A threonine on one of the target's loops offers a binder both a hydroxyl for hydrogen bonding and a methyl for packing. The target is a VOC domain-containing protein, and the binder is a nanobody.

Target sequence: MTIRPFHVAFPVINLEETRYFYETILGCTVGRTSEHWIDFNLFGHQITAHLCSKNSHEVSVNLVDGKKVPVQHWGVILEMKEWQVLAEKLKASQITFVIEPYLRFKGEVGEQATMFFLDPSGNALEFKAFRDDQSIFAK

Starting nanobody: EVQLVESGGGLVQTGGSLRLSCTASGSISNIHRMGWYRQVPGTQYELVAGIFNYGFITYEDSVKGRFTISRDNAKNTLYLQMNSLKPEDTGMYYCAGLDLAALRWSWGQGTQVTVSS

Predicted structure:
């Protein structure tokens, strides 16, 4: 049984800078566009940037391994090799990470790779990979 | 938490030039996105120009070719060179950026730009 694509919409303050980030930096393909929104293919999932002229934005945060991270974030759990390729591409593109690529729970059940960064409008993204995919939904 | 202070605004005639400066209390290389915003009285803020650490620069359409954004990381300063000014450019100009250590936007107090006919 094939998992169906996920859909997320998010606000952005400028479509040109958003397209550059998602298409050129992150490697998404561009789908439908308008003057007010852009569809992206993020690893098989549809994400849609909506132009919003408002910029009022306190971000709720939690602590993760002693670092502040935005509560609201999205991303994909990738195969470990695919995650590593993305991490190297992002480092080479000189983006600034909220949490640089690293291993959580190293040596433990549920060991996972993670990284956090922001898009141009401050939306948070997290990409993860597990050492063993059986751990994704483990208790 | 970074603090931002603008300077360089003033009164100038149509066709004139101004250079705005925004000085940060800390390293601007750790601010995810820096930009200049403006507000004409009775309107919402609009992005005038933005600059990212990965080299992307964007301009609002009406200022392309007339305004130039730049940064000097050694001086922790963001600049906006405004040439060929028009009365429509009149407004309060703010420097802003997302502080990655605080995970919130920092805004300056603003500097007034007034362009006379």
């Amino acid at each position: 049984m094939t998992i169906r694509p996920f859909h997320v919409a998010f606000p952005v303050i400028n479509l040109e800078e958003t397209r550059y980030f998602y298409e050129t930096i992150l490697g998404c393909t561009v789908g439908r566009t308008s003057e007010h929104w852009i569809d992206f293919n993020l690893f098989g999932h549809q994400i849609t940037a909506h132009l919003c002229s408002k910029n009022s934005h306190e971000v709720s945060v939690n602590l993760v391994d002693g670092k502040k991270v935005p509560v609201q974030h999205w991303g994909v759990i990738l195969e470990m090799k695919e995650w590593q390729v993305l991490a190297e591409k992002l480092k080479a593109s000189q983006i600034t990470f909220v949490i640089e690529p690293y291993l959580r729970f190293k040596g433990e059940v549920g060991e996972q790779a993670t990284m956090f960064f922001l898009d141009p409008s401050g939306n948070a993204l997290e990409f993860k990979a597990f050492r063993d995919d059986q751990s994704i939904f483990a208790k | 938490e970074v603090q931002l202070v603008e300077s360089g605004g003033g009164l100038v005639q149509t066709g004139g030039s101004l250079r705005l400066s925004c000085t940060a209390s800390g390293s601007i290389s750790n601010i995810h996105r820096m930009g200049w915003y403006r507000q004409v009285p009775g309107t919402q803020y609009e992005l005038v120009a933005g600059i990212f650490n990965y080299g992307f620069i964007t301009y609002e359409d009406s200022v392309k070719g007339r305004f130039t954004i730049s940064r000097d990381n050694a001086k922790n300063t963001l600049y906006l060179q405004m040439n060929s000014l028009k009365p429509e450019d009149t407004g309060m100009y703010y420097c802003a950026g997302l502080d990655l250590a605080a995970l919130r936007w920092s805004w300056g107090q603003g500097t007034q730009v007034t362009v006379s006919s």

All structures and outcomes here are computed predictions, and none has been measured. Numbering runs sequentially along each chain, without an antibody scheme.

That threonine is the target's Thr96, initially touched by the binder's Asn53 and Leu100. The binder's Phe52, Tyr54 and Phe56 meet the target helix carrying Glu17 and Tyr20. Each mutant is built on and compared with the incumbent, the best design so far. Replacements are always in the binder, and the residues they contact are the target's.

## Mutant 1

Q: What happens with Leu98Glu and Leu103Gln, both in CDR3?

A: The mutant is level with the incumbent by the score and is not kept. Leu98 packs on the target's Leu118, and Leu103 on Val61, Lys68, Val69, Pro70 and Val98. Neither polar replacement holds a steady contact, and the pose shifts. The contacts do not explain why this costs nothing.

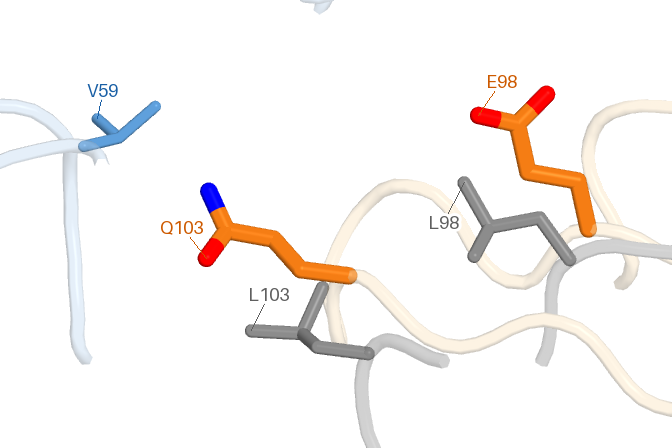
Leu103Gln and Leu98Glu near the target's Val59, with the old binder laid onto the new pose (old side chains gray, new orange, target residues blue). Dashes in these pictures mark polar contacts in a single prediction; the text counts only contacts that most of the models share.

## Mutant 2

Q: How does Tyr54Val in CDR2 fare alongside Leu100Phe and Leu103Tyr in CDR3?

A: By the score it is far inferior, with no reliable placement on the target. Tyr54 had covered the target's Tyr20, Phe21 and Ile95, which valine may be too short to span. The new rings could also crowd the surfaces their leucines touched.

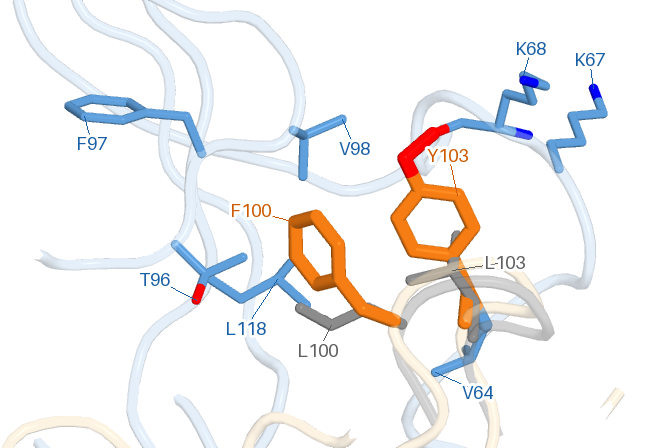
Leu103Tyr and Leu100Phe with the target's Lys68, Thr96, Val98 and Leu118.

## Mutant 3

Q: What do Leu98Lys and Leu100Val do to CDR3?

A: This mutant is superior by the score and becomes the incumbent. Lys98 still packs on the target's Leu118, while Val100 keeps Thr96 and exchanges Leu118 for Val98. The pose shifts, and the binder's Ser29 backbone gains a hydrogen bond to Thr96. The shorter valine may allow closer seating, though neither replacement is tested alone.

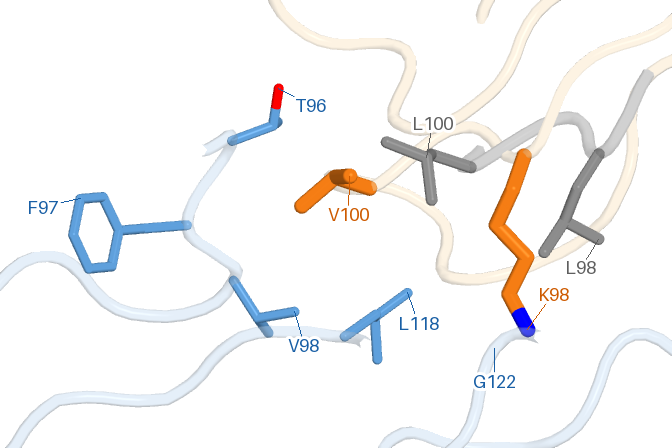
Leu100Val and Leu98Lys with the target's Thr96, Val98, Leu118 and Gly122.

## Mutant 4

Q: Do His32Asn in CDR1 and Asn53Ser in CDR2 change anything?

A: The score is about even, so the incumbent stays. Ser53 retains the hydrogen bond to the target's Thr96 and adds backbone bonds to Gln94 and Thr96. Asn32 only grazes the target, whereas histidine packed on Leu118 and bonded to the Asp119 backbone. Val100 also loses the target's Val98, so gains and losses may cancel.

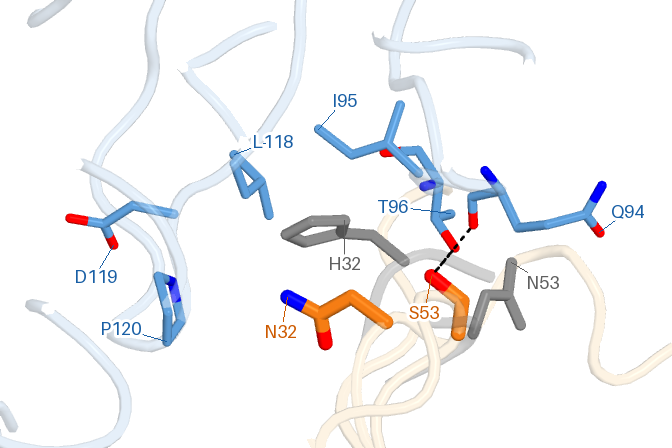
His32Asn and Asn53Ser with the target's Gln94, Thr96, Leu118 and Asp119.

## Mutant 5

Q: What about His32Leu, together with Trp105Tyr in CDR3?

A: The pair is superior by the score and is carried forward. Leu32 keeps the packing on the target's Leu118 but gives up the bond to Asp119, and Tyr105 loses tryptophan's contact with Leu63. Leucine against leucine is a reasonable hydrophobic match, but the contacts leave the gain unexplained.

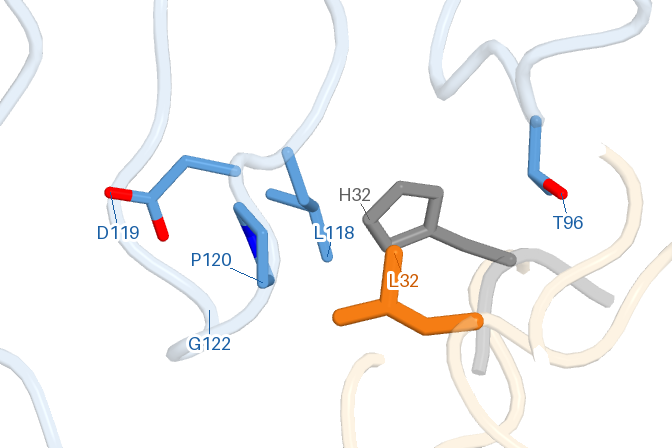
His32Leu with the target's Leu118, Asp119 and Pro120.

## Mutant 6

Q: Where do Leu32Phe and Phe56Tyr lead?

A: They give a design that is inferior by the score. Phe32 extends from the target's Leu118 to Asp119 and Pro120. Tyr56 holds Glu17 and Tyr20 but loses Glu16, and Val100 loses the target's Val98. Extra bulk may disturb the fit even as it adds contacts.

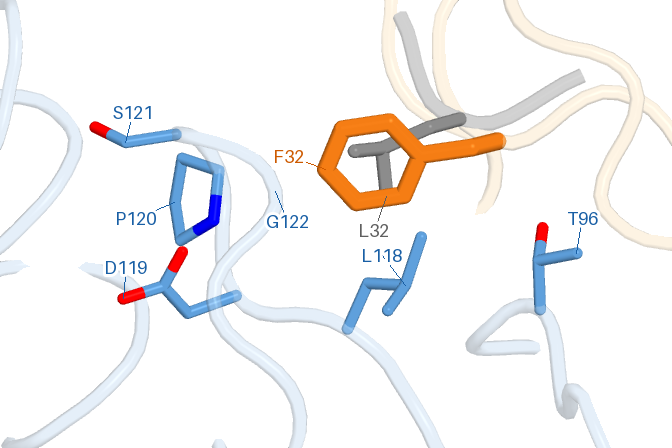
Leu32Phe with the target's Leu118, Asp119 and Pro120.

## Mutant 7

Q: How does the target receive Asn53His and Leu103Tyr?

A: The mutant is far inferior by the score, and its pose is uncertain. Asn53 had bonded to the target's Thr96, and Leu103 had rested on Lys68, Val69 and Pro70. Histidine may be too bulky beside Thr96, but Leu103Tyr also appears in mutant 2 and could be responsible.

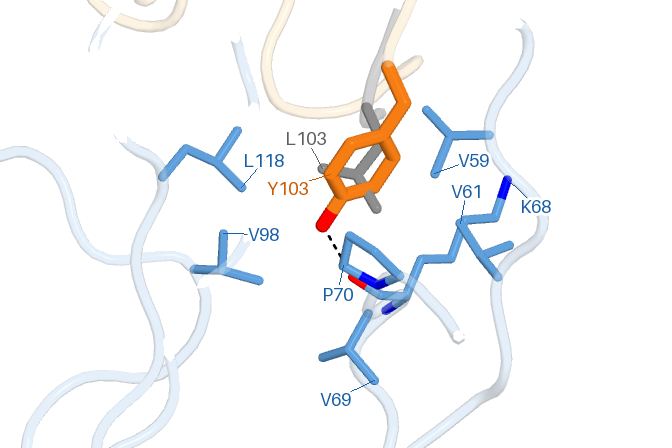
Leu103Tyr with the target's Val61, Lys68, Val69 and Pro70.

## Mutant 8

Q: What comes of Asn30Lys in CDR1 with Asn53Asp?

A: By the score, the result is inferior. Asn30 merely brushed the target's Thr96. Lys30 packs on it, bonds to the Phe97 backbone and forms a salt bridge with Glu100, but approaches the like-charged Lys67. Asp53 keeps the Thr96 bond and adds a backbone bond there, plus packing on Ile95 and Thr96. The binder's Ser29 and Leu32 lose their contacts. These losses, repulsion or a partly buried carboxylate could outweigh the additions.

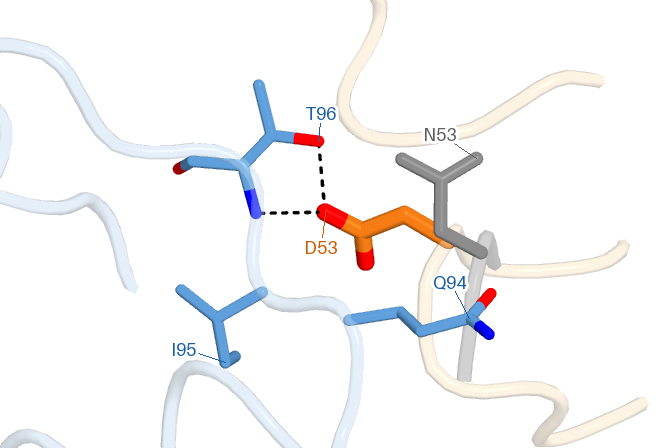
Asn53Asp with the target's Gln94, Ile95 and Thr96.

## Mutant 9

Q: How do Arg33Lys in CDR1, Asn53Ser and Ala102Ile in CDR3 work together?

A: Superior by the score, this mutant takes over as incumbent. Ser53 again adds bonds to the target's Gln94 and Thr96 backbone. Lys33 gives up arginine's salt bridge with Glu17, and Ile102 loses alanine's faint touch on Lys68. The binder's Ile31 replaces Ser29 as a backbone partner for Thr96, and Leu32 leaves Leu118. Serine's bonds plausibly help, although they brought no net gain in mutant 4.

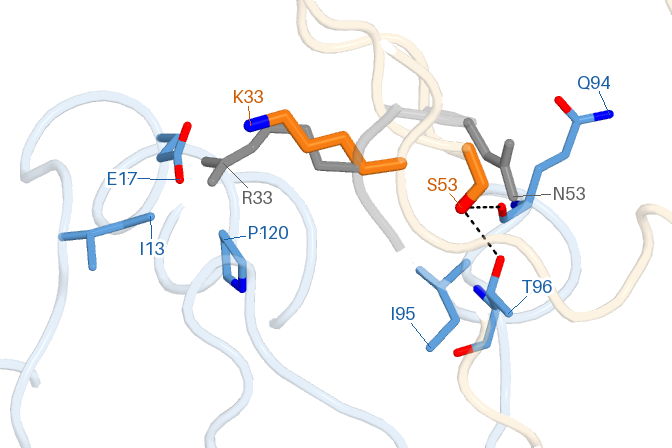
Asn53Ser and Arg33Lys with the target's Glu17, Gln94, Ile95 and Thr96.

## Mutant 10

Q: What follows from Ser53Arg and Val100Ile?

A: The design is far inferior by the score and has no dependable pose. Ser53 had bonded to the target's Gln94 and Thr96, and Val100 had packed on Thr96, Val98 and Leu118. Both replacements add size beside Thr96. Arginine, the more drastic change, seems the likelier problem.

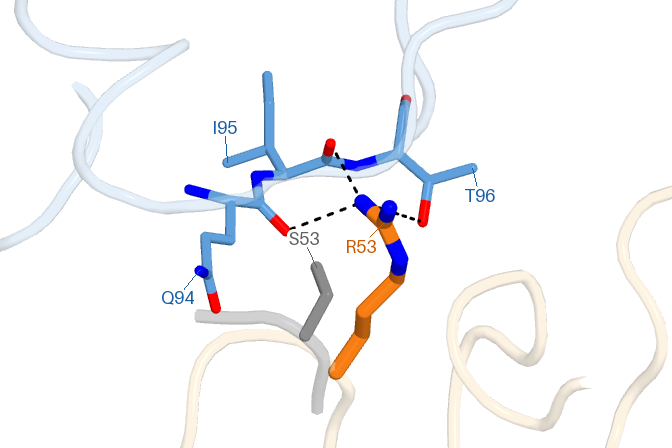
Ser53Arg with the target's Gln94, Ile95 and Thr96.

## Mutant 11

Q: What is the effect of Phe52Ile and Phe56Ile in CDR2, plus Leu103Trp?

A: The score puts this mutant far below the incumbent, and no convincing complex emerges. Phe52 had lain on the target's Glu17 and Pro120, and Phe56 on Glu16, Glu17 and Tyr20. Isoleucine lacks their flat faces, while tryptophan may overfill Leu103's place by Val61, Lys68 and Pro70.

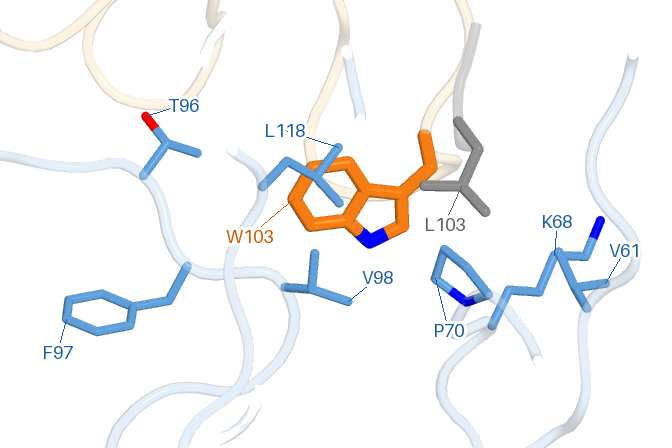
Leu103Trp, laid onto the incumbent's pose, with the target's Val61, Lys68 and Pro70.

## Mutant 12

Q: How do Asn30Tyr and Leu103Val compare with the incumbent?

A: They are inferior by the score. Tyr30, like asparagine, scarcely reaches the target's Thr96. Val103 leaves Val61, Lys68 and Pro70 and only grazes Val59, while the backbone bond to Thr96 returns from the binder's Ile31 to Ser29. Lost packing may contribute, though mutant 1 tolerates a similar loss.

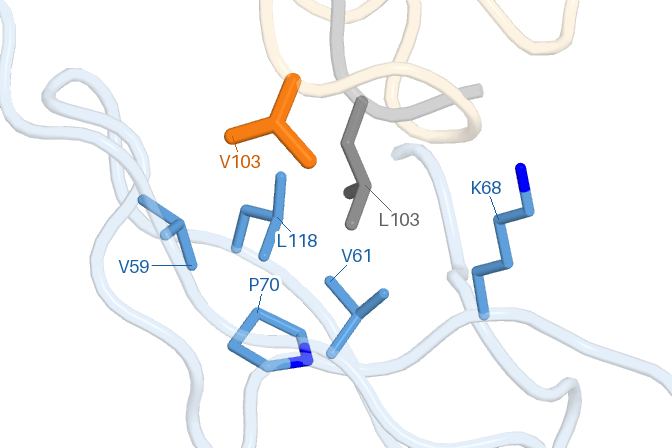
Leu103Val with the target's Val59, Val61, Lys68 and Pro70.

## Mutant 13

Q: What if Phe56Asp is combined with Lys98Gln?

A: The combination is far inferior by the score, with no trustworthy pose. Lys98 had only skimmed the target's Gly122, whereas Phe56 had packed on Glu16, Glu17 and Tyr20. Removing that ring and placing a negative charge beside two glutamates is the more probable cause.

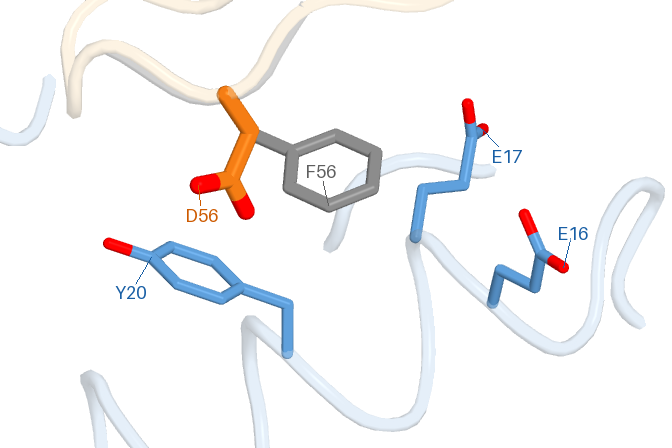
Phe56Asp, laid onto the incumbent's pose, with the target's Glu16, Glu17 and Tyr20.

## Mutant 14

Q: How does CDR2 respond to Ser53Asp and Tyr54Trp?

A: By the score, the mutant is far inferior. Trp54 keeps tyrosine's contacts with the target's Tyr20, Phe21, Ile25 and Ile95 and adds Pro120, while Leu32 regains Leu118. Asp53 bonds to Thr96 and packs on it and Ile95, but loses the Gln94 bond. Aspartate cannot donate a hydrogen bond as serine can, which may matter, but the contacts hardly account for so large a drop.

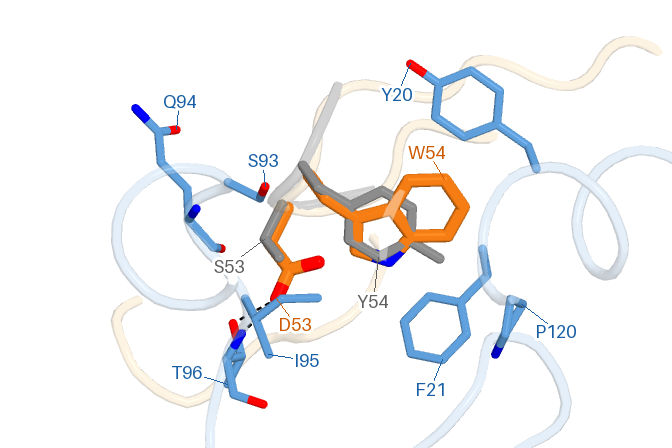
Tyr54Trp and Ser53Asp with the target's Tyr20, Phe21, Gln94, Ile95 and Thr96.

## Mutant 15

Q: What do Thr58Ser in CDR2 and Leu103Phe bring?

A: The score is essentially unchanged, and the incumbent remains. Ser58 turns a glancing contact with the target's Glu17 into a hydrogen bond. Phe103 keeps Val61, Lys68 and Pro70 and adds Val98 and Leu118. A ring can evidently fit here, though the extra contacts bring no predicted advantage.

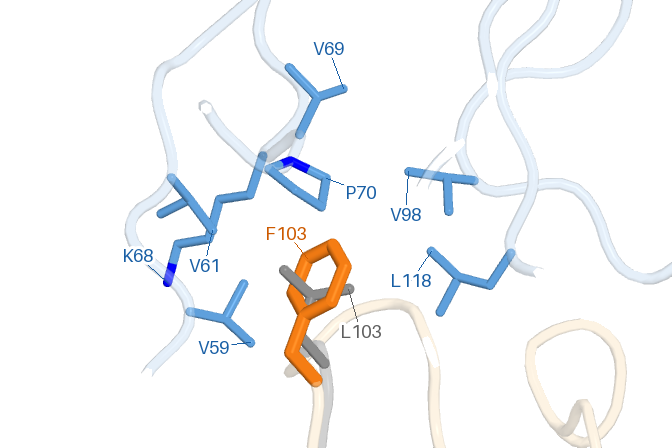
Leu103Phe with the target's Val61, Lys68, Pro70, Val98 and Leu118.

## Mutant 16

Q: What results from Phe56Lys, Val100Phe and Leu103Arg?

A: This mutant is far inferior by the score and cannot be placed with confidence. Lysine might complement the target's Glu16 and Glu17, but it removes the ring against Tyr20. Phe100 may crowd Thr96 and Val98, and Arg103 puts positive charge where leucine touched Lys68. Any of these could contribute.

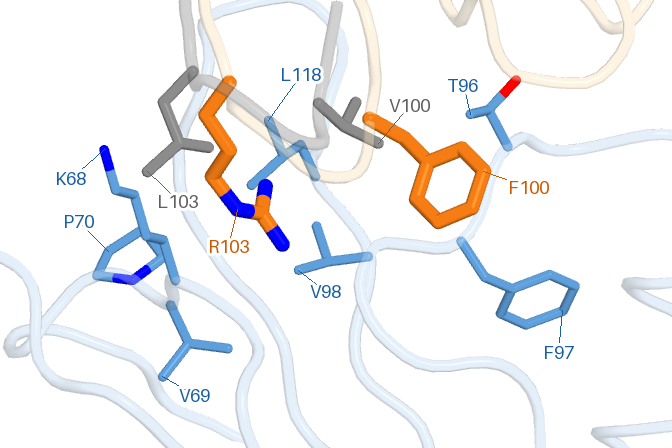
Leu103Arg and Val100Phe, laid onto the incumbent's pose, with the target's Lys68, Pro70, Thr96 and Val98.

## What the target favors

The best design is mutant 9, carrying His32Leu, Arg33Lys, Asn53Ser, Leu98Lys, Leu100Val, Ala102Ile and Trp105Tyr. It is far superior to the start by the score, and its interface is predicted with confidence.

Final nanobody: EVQLVESGGGLVQTGGSLRLSCTASGSISNILKMGWYRQVPGTQYELVAGIFSYGFITYEDSVKGRFTISRDNAKNTLYLQMNSLKPEDTGMYYCAGKDVAILRYSWGQGTQVTVSS

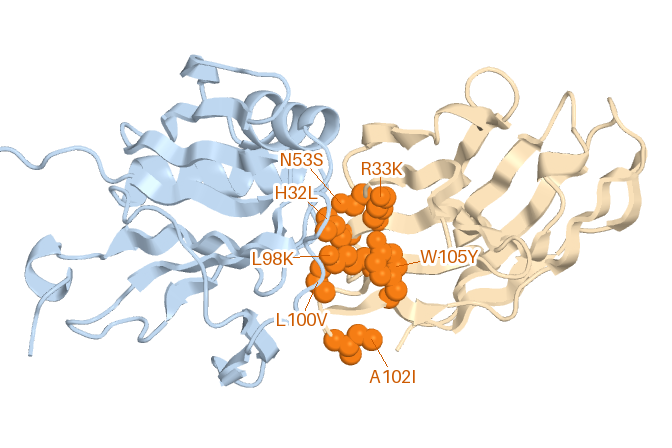
The final complex, with the target pale blue, the binder pale orange and side chains that differ from the start as orange spheres.

Because replacements always come in groups, preferences at single positions are inferences. The predictions favor aromatic binder side chains against the helical face: Phe52 on the target's Glu17 and Pro120, Tyr54 on Tyr20, Phe21, Ile25 and Ile95, and Phe56 on Glu16, Glu17 and Tyr20.

Around the target's Thr96, they favor a small, neutral hydrogen bonder such as Ser53 and a compact hydrophobe such as Val100, supported by the binder's Ile31 backbone. At binder position 103, leucine suits the target's Val61, Lys68 and Pro70, and phenylalanine is tolerated.

The predictions discourage bulk or charge at binder position 53, rings at 100, tyrosine, tryptophan or arginine at 103, and replacing the CDR2 aromatics. They also caution against chasing extra contacts, which several mutants gain without improving.